Client: The target is UPF0102 protein COB24_04100, from Alphaproteobacteria.
Target sequence: MNFTGKRKSEFIGRMAERFAIVYMLFKGYRCIALRYKCFAGEIDLIFKRGQSVVFCEVKYRTRKDTLLYSVTPTQKKRIRRAAEFWLAQQHQSQHVRQGRPVRQGRPVRHNIRFDFIGLTLWQKPIHIKNAF
Starting binder, a 94-residue minibinder: DIEEAIERAFDLLLGEAQDFIKNENDDDDDDDDDDDDDYSELMEEVLFFFFQLLYFVAEETGNGEIARALYEELAKFFDPEMLESAYKKFLAAQ

Predicted structure:
């Protein structure tokens, strides 16, 4: 595996993620984070539409049979943990960043989803809602 | 404004592709004897993402004129024979 191959792979991954942002935009979702990283894990994309927050993994493969099982149980667990941390950070930031507490008397609730967007060369995108 | 959002998305994808191509040519550590086949395969993968965008735009807007205009913009930056060949492959796979 050479240096150029790694650079091409990373570039293709960025193209796939940018396409997914556009794909979800047309479905009404706004991208609010790209390649979110924390000590607990990493999430490719985070989208929001109203009260819905979607944590999305994006995969690109040249063959479909390697795509459908490309997110391992270990990766799913790390994504869930990173999502929990992100959600906790949003609640904390809401109280601290604004300089005053939230006064509505109800906590803000999100409808949480974990989606998968899979891209296979020459084929239509696969979007699986609640994939994990 | 949906048309403005589409144009921005297209420009972002195109800019990413142009930056990669420029950096690949200007990168001093790229002394591989990569043949035209490797470049062709990479460009086909890049064009696949653009064609997915065009197809998606045509379906979502019901307006083939926007997709056609974006295709014509692609033709300014990619080899015409490569563009046509990749597009035929894309359509055949749909």
């Amino acid at each position: 595996m050479n240096f150029t191959g790694k650079r091409k792979s990373e570039f293709i991954g960025r193209m796939a993620e940018r396409f997914a942002i556009v794909y979800m935009l047309f479905k009404g979702y706004r991208c609010i984070a790209l390649r979110y990283k924390c000590f607990a894990g990493e999430i490719d994309l985070i989208f929001k539409r109203g009260q819905s927050v979607v944590f999305c993994e994006v995969k690109y493969r040249t063959r479909k049979d390697t795509l459908l099982y490309s997110v391992t149980p270990t990766q799913k667990k790390r994504i869930r943990r990173a999502a929990e941390f992100w959600l906790a950070q949003q609640h904390q930031s809401q109280h601290v960043r604004q300089g005053r507490p939230v006064r509505q008397g109800r906590p803000v609730r999100h409808n949480i989803r974990f989606d998968f967007i899979g891209l296979t060369l020459w084929q239509k995108p696969i979007h699986i809602k609640n994939a994990f | 404004d949906i048309e403005e959002a589409i144009e921005r998305a297209f420009d972002l994808l195109l800019g990413e592709a142009q930056d990669f191509i420029k950096n690949e040519n200007d990168d001093d550590d790229d002394d591989d004897d990569d043949d035209d086949d490797d470049y062709s395969e990479l460009m086909e993968e890049v064009l696949f993402f653009f064609f997915q965008l065009l197809y998606f735009v045509a379906e979502e807007t019901g307006n083939g004129e926007i997709a056609r205009a974006l295709y014509e913009e692609l033709a300014k930056f990619f080899d015409p024979e490569m563009l046509e060949s990749a597009y035929k492959k894309f359509l055949a796979a749909q």

Consultant: Everything here is computed rather than measured: the structures of the complex are predictions, and each edit is judged by how good its modelled interface looks.

Client: Begin with the edit F49→L. Binder residue F49 sits on helix 2 and packs against target residues I12, M15, A16, Y60 and L119. What does leucine do there?

Consultant: The edited design ranks lower than the start, so F49 stays. The model doesn't place L49 against the target with any confidence, so there are no new contacts to compare. Leucine is greasy too, but it lacks the flat aromatic ring. Whether that is the cause, the contacts can't say.

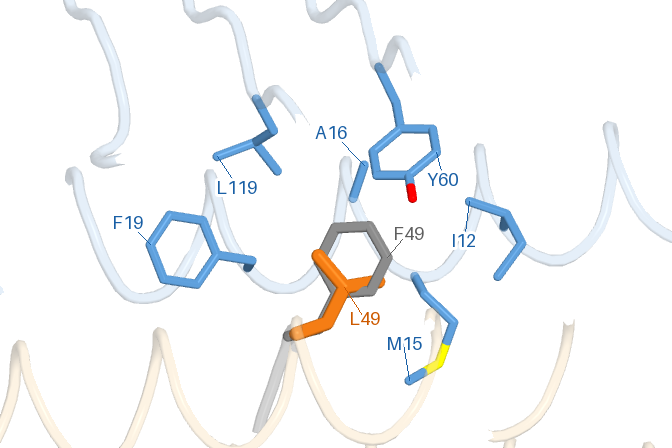
Close-up of F49→L, with the old side chain in gray, the new one in orange and target residues I12, M15, A16, F19, Y60 and L119 in blue. Each close-up shows one of several predicted models, with close polar atoms joined by dashes; a bond that most other predictions lack is treated as absent in the text.

Client: Next to it on helix 2 is binder residue F48, which lies against the target's Y60, T120, L121 and W122. The edit is F48→Q, from a greasy ring to a polar amide.

Consultant: The modelled interaction gets weaker, and F48 is kept. Again the new side chain has no reliable placement. A likely reason is that glutamine, being polar and without a ring, is a poor substitute beside L121 and the aromatic Y60 and W122.

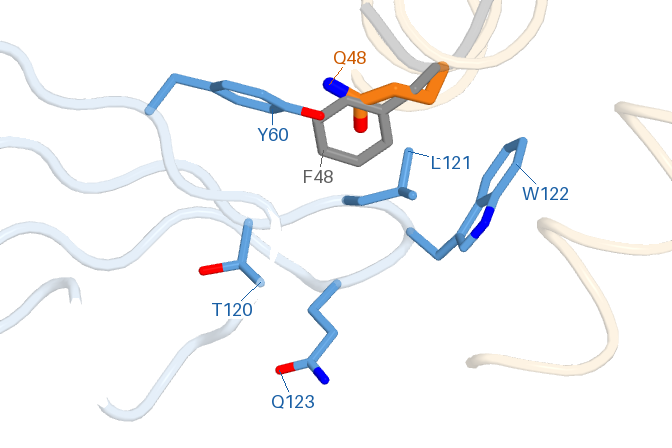
Close-up of F48→Q, with target residues Y60, T120, L121, W122 and Q123.

Client: Now the loop between helices 1 and 2. Binder residue D30 has no lasting contact with the target. What about D30→T, which removes a negative charge?

Consultant: The prediction hardly moves, and the running best is still the starting design. T30 doesn't reach the target either. Elsewhere, binder residue F50 now packs against target M15, but the ranking doesn't reflect it. The plain inference is that a side chain this far from the target has little direct influence.

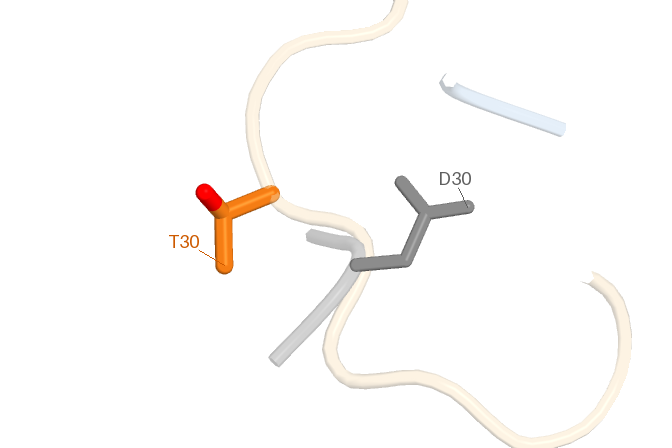
Close-up of D30→T, with the old binder laid onto the new pose and no target residue close enough to be drawn.

Client: Near the end of helix 1, binder residue D27 forms a salt bridge with target R7. D27→E keeps the charge and lengthens the side chain.

Consultant: It ranks level with the running best, which is left unchanged. E27 makes the same salt bridge with R7. Since the charge pairing survives, the extra length probably matters little here.

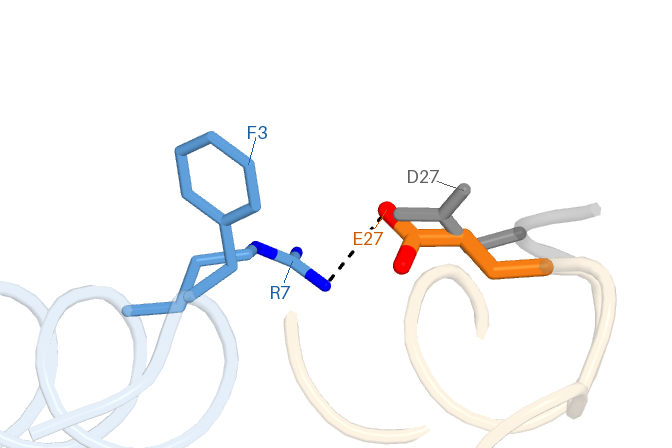
Close-up of D27→E, with target residues F3 and R7.

Client: One turn back along helix 1, binder residue E24 also pairs with target R7. The edit E24→I swaps that charge for a greasy side chain.

Consultant: The predicted effect is neutral, and E24 is retained. I24 has no stable contact of its own, so its salt bridge is gone, while binder residue T61 now packs against target F26. One possible reason for the small effect is that D27 still pairs with R7, so the arginine isn't left without a partner.

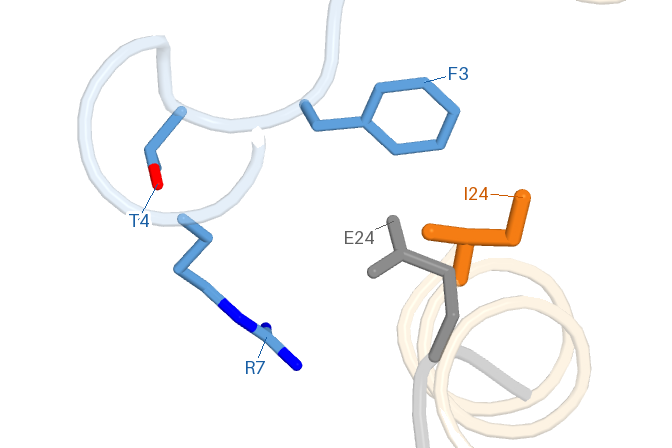
Close-up of E24→I, with target residues F3, T4 and R7.

Client: Back to the loop. D32 makes no steady contact with the target. Does D32→E, with the same charge and a longer side chain, alter anything?

Consultant: No real shift appears in the ranking, and the running best stands. E32 finds nothing on the target to hold. With charge preserved and no contact before or after, a flat result is what one would expect.

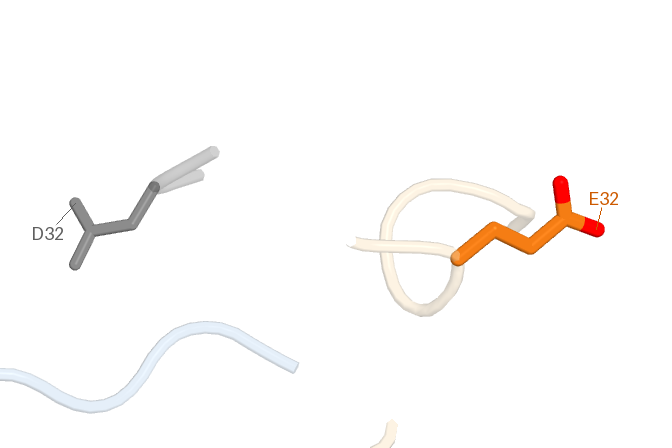
Close-up of D32→E, with the old binder laid onto the new pose and no target residue close enough to be drawn.

Client: Binder residue A17, on helix 1, only grazes target F11. A17→L offers a much larger greasy side chain at that spot.

Consultant: The modelled interface neither improves nor deteriorates to speak of, so A17 remains. L17 still makes only a marginal contact with F11. Around it, binder I2 reaches target L25, F50 reaches M15, and the backbone of F20 hydrogen-bonds to R7, while E44 lets go of W122. The added bulk seems not to be directed at F11, which may be why it brings no benefit.

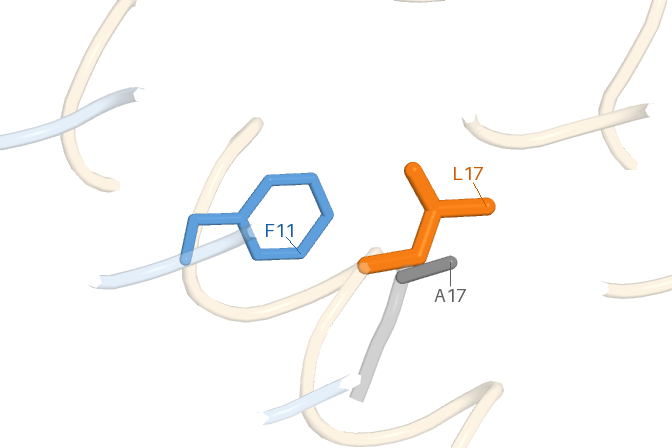
Close-up of A17→L, with target residue F11.

Client: Position 49 again, where F49 covers the target's I12, M15, A16, Y60 and L119. This time the edit is F49→V, smaller than leucine.

Consultant: It ranks about the same, and the phenylalanine is kept. V49 holds on to M15 alone. Binder E16 loses its salt bridge with target R14, but binder V46 and F50 now pack against M15, and F56 against F19. Those neighbors may make up for the lost contacts. Why valine holds level when leucine ranks lower isn't explained by the contacts.

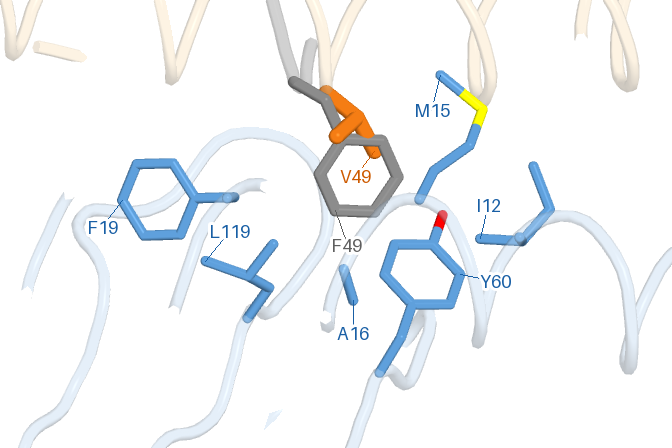
Close-up of F49→V, with target residues I12, M15, A16, F19, Y60 and L119.

Client: Another loop position: D29, which has no steady target contact. The edit is D29→Q, from a charged side chain to a neutral polar one.

Consultant: The design ranks on a par with the running best, which goes forward as it was. Q29 is just as detached from the target, so the loss of charge probably has nothing nearby to act on.

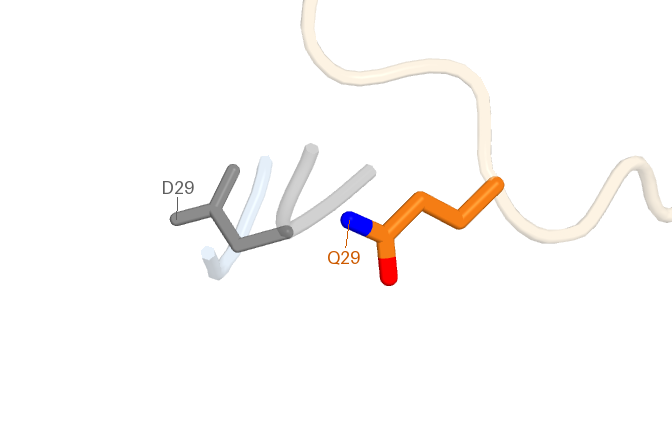
Close-up of D29→Q, with the old binder laid onto the new pose and no target residue close enough to be drawn.

Client: Further along helix 2, binder residue F56 packs against target Y23 and F26. F56→I replaces the ring with a smaller, branched side chain.

Consultant: The modelled interaction gets stronger, and I56 is carried forward in the running best. I56 touches F19 and F26 in place of Y23 and F26. Binder F49 gains F19 but gives up L119, and Q52 loses P125. The total number of contacts doesn't obviously favor the edit; perhaps the smaller side chain simply fits better among the target's aromatic residues.

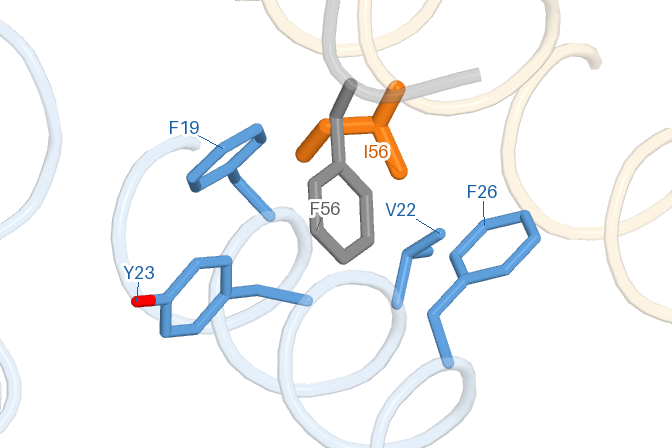
Close-up of F56→I, with target residues F19, V22, Y23 and F26.

Client: With I56 in place, look at the start of helix 1. Binder residue I2 packs against target L25 and F26. The edit I2→K puts a positive charge there.

Consultant: The predicted effect is positive, and K2 joins I56 in the running best. Yet K2 has no steady contact in this model, and binder L53 also loses its hold on target V22. The contacts don't explain the gain, so it is best recorded as a computed result without a clear cause.

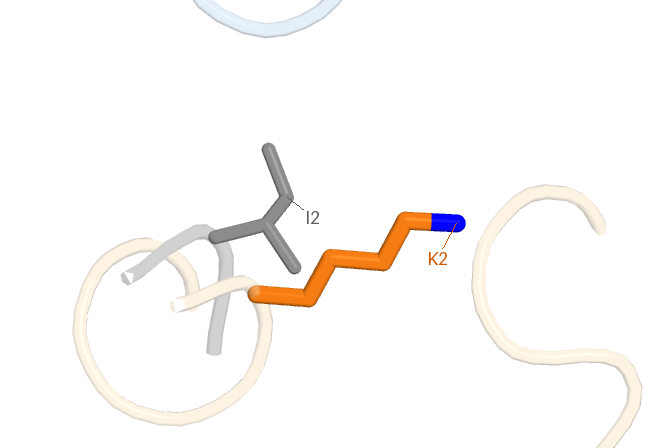
Close-up of I2→K, with the old binder laid onto the new pose and no target residue close enough to be drawn.

Client: In this version, binder residue F20, in the middle of the face of helix 1, packs against target F11. F20→E trades the ring for a negative charge, with target R7 nearby.

Consultant: The edited design ranks much lower, and F20 stays. E20 does form a salt bridge with R7 and still touches F11, and L53 regains V22. But E24 loses its own salt bridge with R7. So the new charge seems to replace an existing pairing rather than add one, at the price of an aromatic side chain.

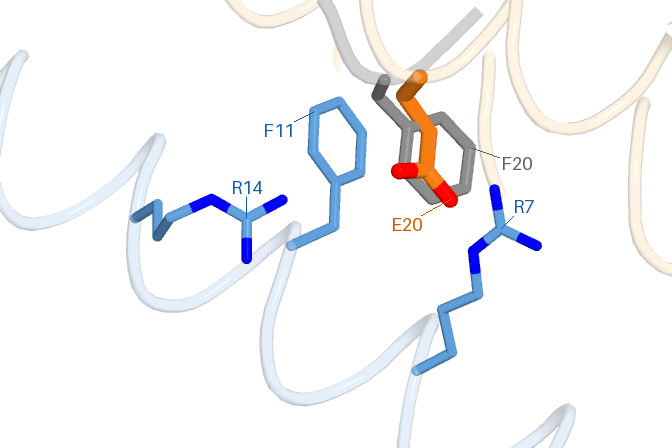
Close-up of F20→E, with target residues R7, F11 and R14.

Client: Also on helix 1, binder residue L13 packs against target M15, R18 and F19. L13→M keeps it greasy but makes it longer and more flexible.

Consultant: This one ranks higher, and M13 becomes part of the running best. M13 keeps M15 and R18 and drops F19. K2 now packs against L25 and F26, and A17 against F11, while A9 loses V22 and E16 no longer packs on M15 or R18. A flexible side chain may adapt more easily to this surface, though the mixed contacts don't prove it.

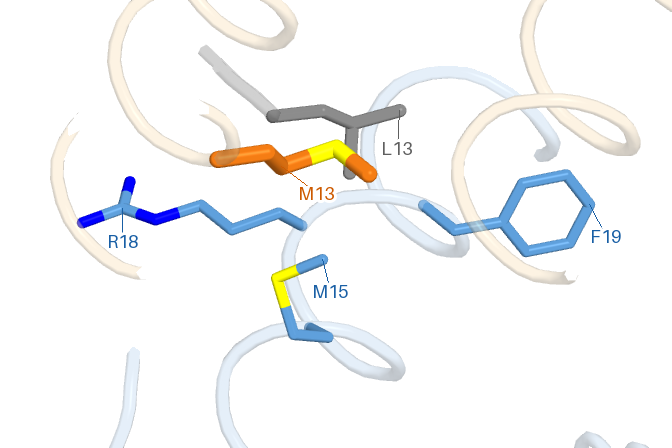
Close-up of L13→M, with target residues M15, R18 and F19.

Client: Does M13 change the answer for F20→E? In the new running best, F20 packs against target R7, K8 and F11.

Consultant: It does. The same edit now ranks about level, though it isn't carried forward. E20 again bonds with R7 and touches F11, and again E24 gives up its salt bridge with R7. E16 loses its salt bridge with R18, and L42 moves from K8 to F11. E16 also gains F11, and E45 gains I12. Those extra greasy contacts may soften the loss of the ring. The cost of this edit therefore depends on the rest of the design.

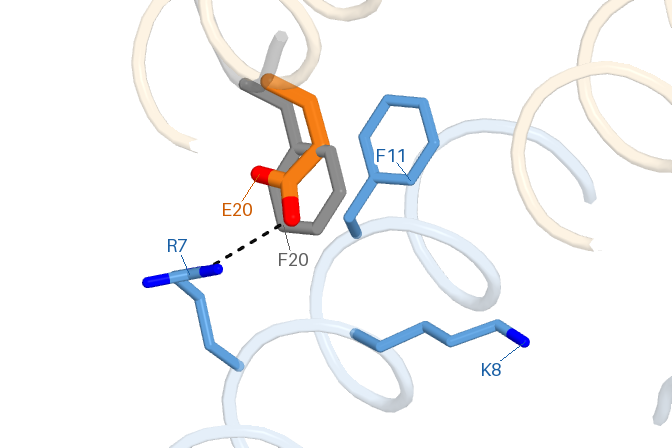
Close-up of F20→E, with target residues R7, K8 and F11.

Client: Then position 13 itself. M13 lies against target M15 and R18. M13→Y brings in a large ring with a hydroxyl group.

Consultant: The modelled interface deteriorates sharply, and M13 is kept. On paper Y13 looks well connected: it packs against M15, R18 and F19, and its side chain hydrogen-bonds to the backbone of M15 and F19. E45 also gains I12. Meanwhile K2 loses L25, L12 loses R18, and E16 no longer packs on R14. Contacts alone don't account for so large a drop; a bulky, rigid ring may disturb how the neighbors sit.

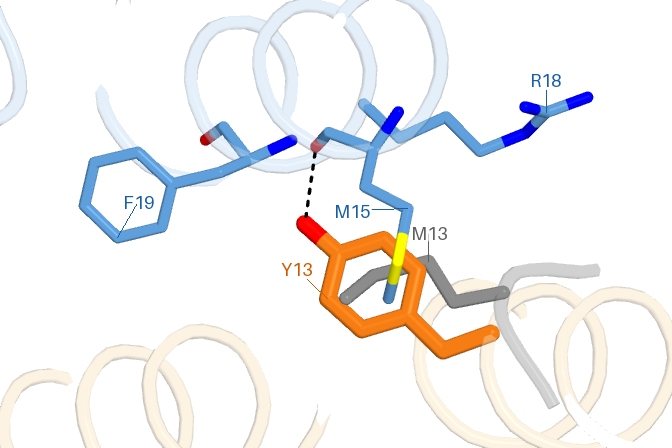
Close-up of M13→Y, with target residues M15, R18 and F19.

Client: Once more to position 49, where F49 still packs against I12, M15, A16, Y60 and L119 of the target. F49→Y keeps the ring and adds a hydroxyl.

Consultant: It ranks far lower, so F49 holds its place. The model gives no dependable position for Y49. The likely problem is the polar hydroxyl, which has to sit among mostly greasy target residues.

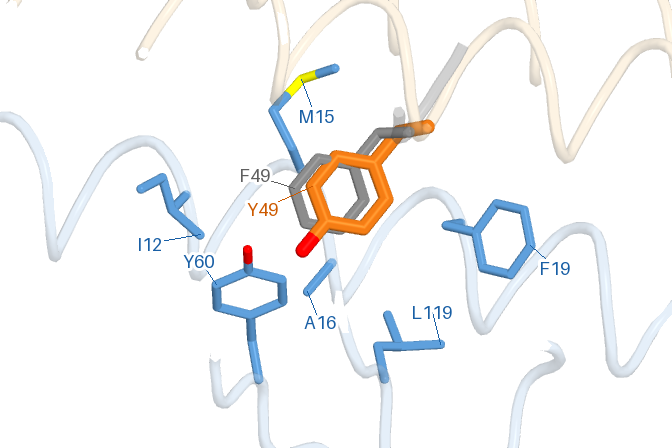
Close-up of F49→Y, with target residues I12, M15, A16, F19, Y60 and L119.

Client: Binder residue A9, on helix 1, makes only slight contact with target R18 and V22. A9→E adds length and a negative charge.

Consultant: The modelled interaction gets stronger, and E9 enters the running best beside I56, K2 and M13. E9 forms a salt bridge with R18 and packs against I21 and V22. The natural reading is that a small side chain left R18 underused, and glutamate supplies the opposite charge.

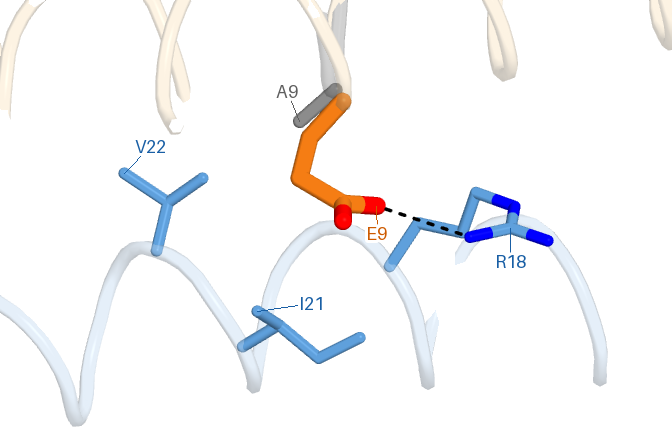
Close-up of A9→E, with target residues R18, I21 and V22.

Client: Near the end of helix 2, binder residue T61 packs against target F26. The edit is T61→E, which is larger and charged.

Consultant: There is no meaningful change in rank, and T61 stays. E61 has no steady contact, and the hydrogen bond from the F20 backbone to R7 disappears. F26 is also covered by other binder residues, which may be why losing T61's contact costs so little.

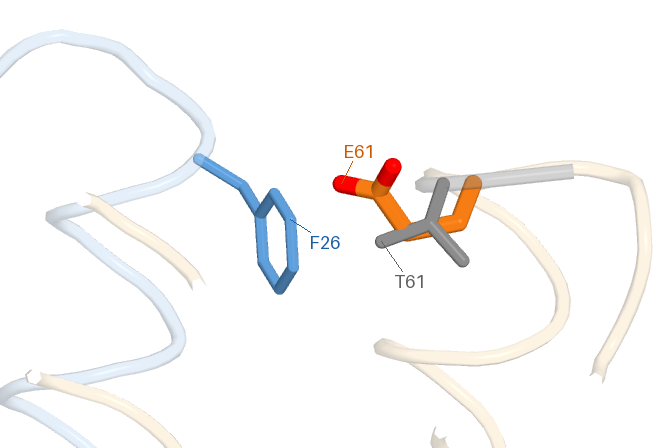
Close-up of T61→E, with target residue F26.

Client: That completes the steps. Which design comes out on top?

Consultant: The one carrying F56→I, I2→K, L13→M and A9→E. It ranks far higher than the start, and its modelled interface is confident. Whether it really binds is unknown.
Best design: DKEEAIEREFDLMLGEAQDFIKNENDDDDDDDDDDDDDYSELMEEVLFFFFQLLYIVAEETGNGEIARALYEELAKFFDPEMLESAYKKFLAAQ

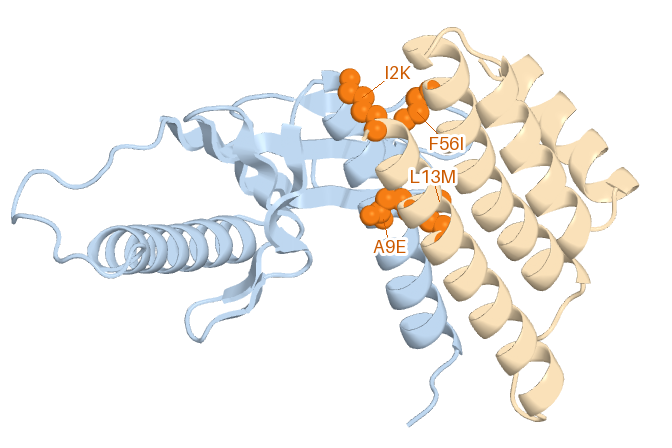
The whole complex, with the target in pale blue, the binder in pale orange and the side chains that differ from the start as orange spheres.

Client: So what does this target want from a binder?

Consultant: The predictions favor two helices with a greasy core and acidic side chains placed to meet the target's arginines and lysine.

On helix 2, keep an aromatic residue at 48, against Y60, L121 and W122; glutamine ranks lower. Phenylalanine is the safest choice at 49, facing I12, M15 and L119. Valine holds level there, leucine ranks lower and tyrosine far lower, so size alone isn't the rule, and a hydroxyl looks risky. At 56, isoleucine is preferred to phenylalanine beside F19, V22 and Y23.

On helix 1, position 13 favors flexible, greasy methionine over leucine, and tyrosine is one to avoid. Position 9 favors glutamate, which can pair with R18. At 2, lysine ranks above isoleucine, for reasons the contacts leave open. Phenylalanine is the safer choice at 20, since glutamate there ranges from neutral to strongly unfavorable depending on the rest of the design.

R7 also attracts acidic residues, but a second or third one adds little: position 24 tolerates isoleucine, and 27 accepts either acid. Positions 17 and 61, and the loop at 29, 30 and 32, showed little response to the edits tried, so they are poor places to look for large gains. Other modelled contacts, such as E16 with R14, E45 with K8 and Y60, and F90 with W122, are reasonable to preserve, but no edit has tested them.

The broader lesson is to match greasy with greasy and charge with opposite charge, and then to check each edit in its current setting. New contacts alone don't guarantee a better prediction.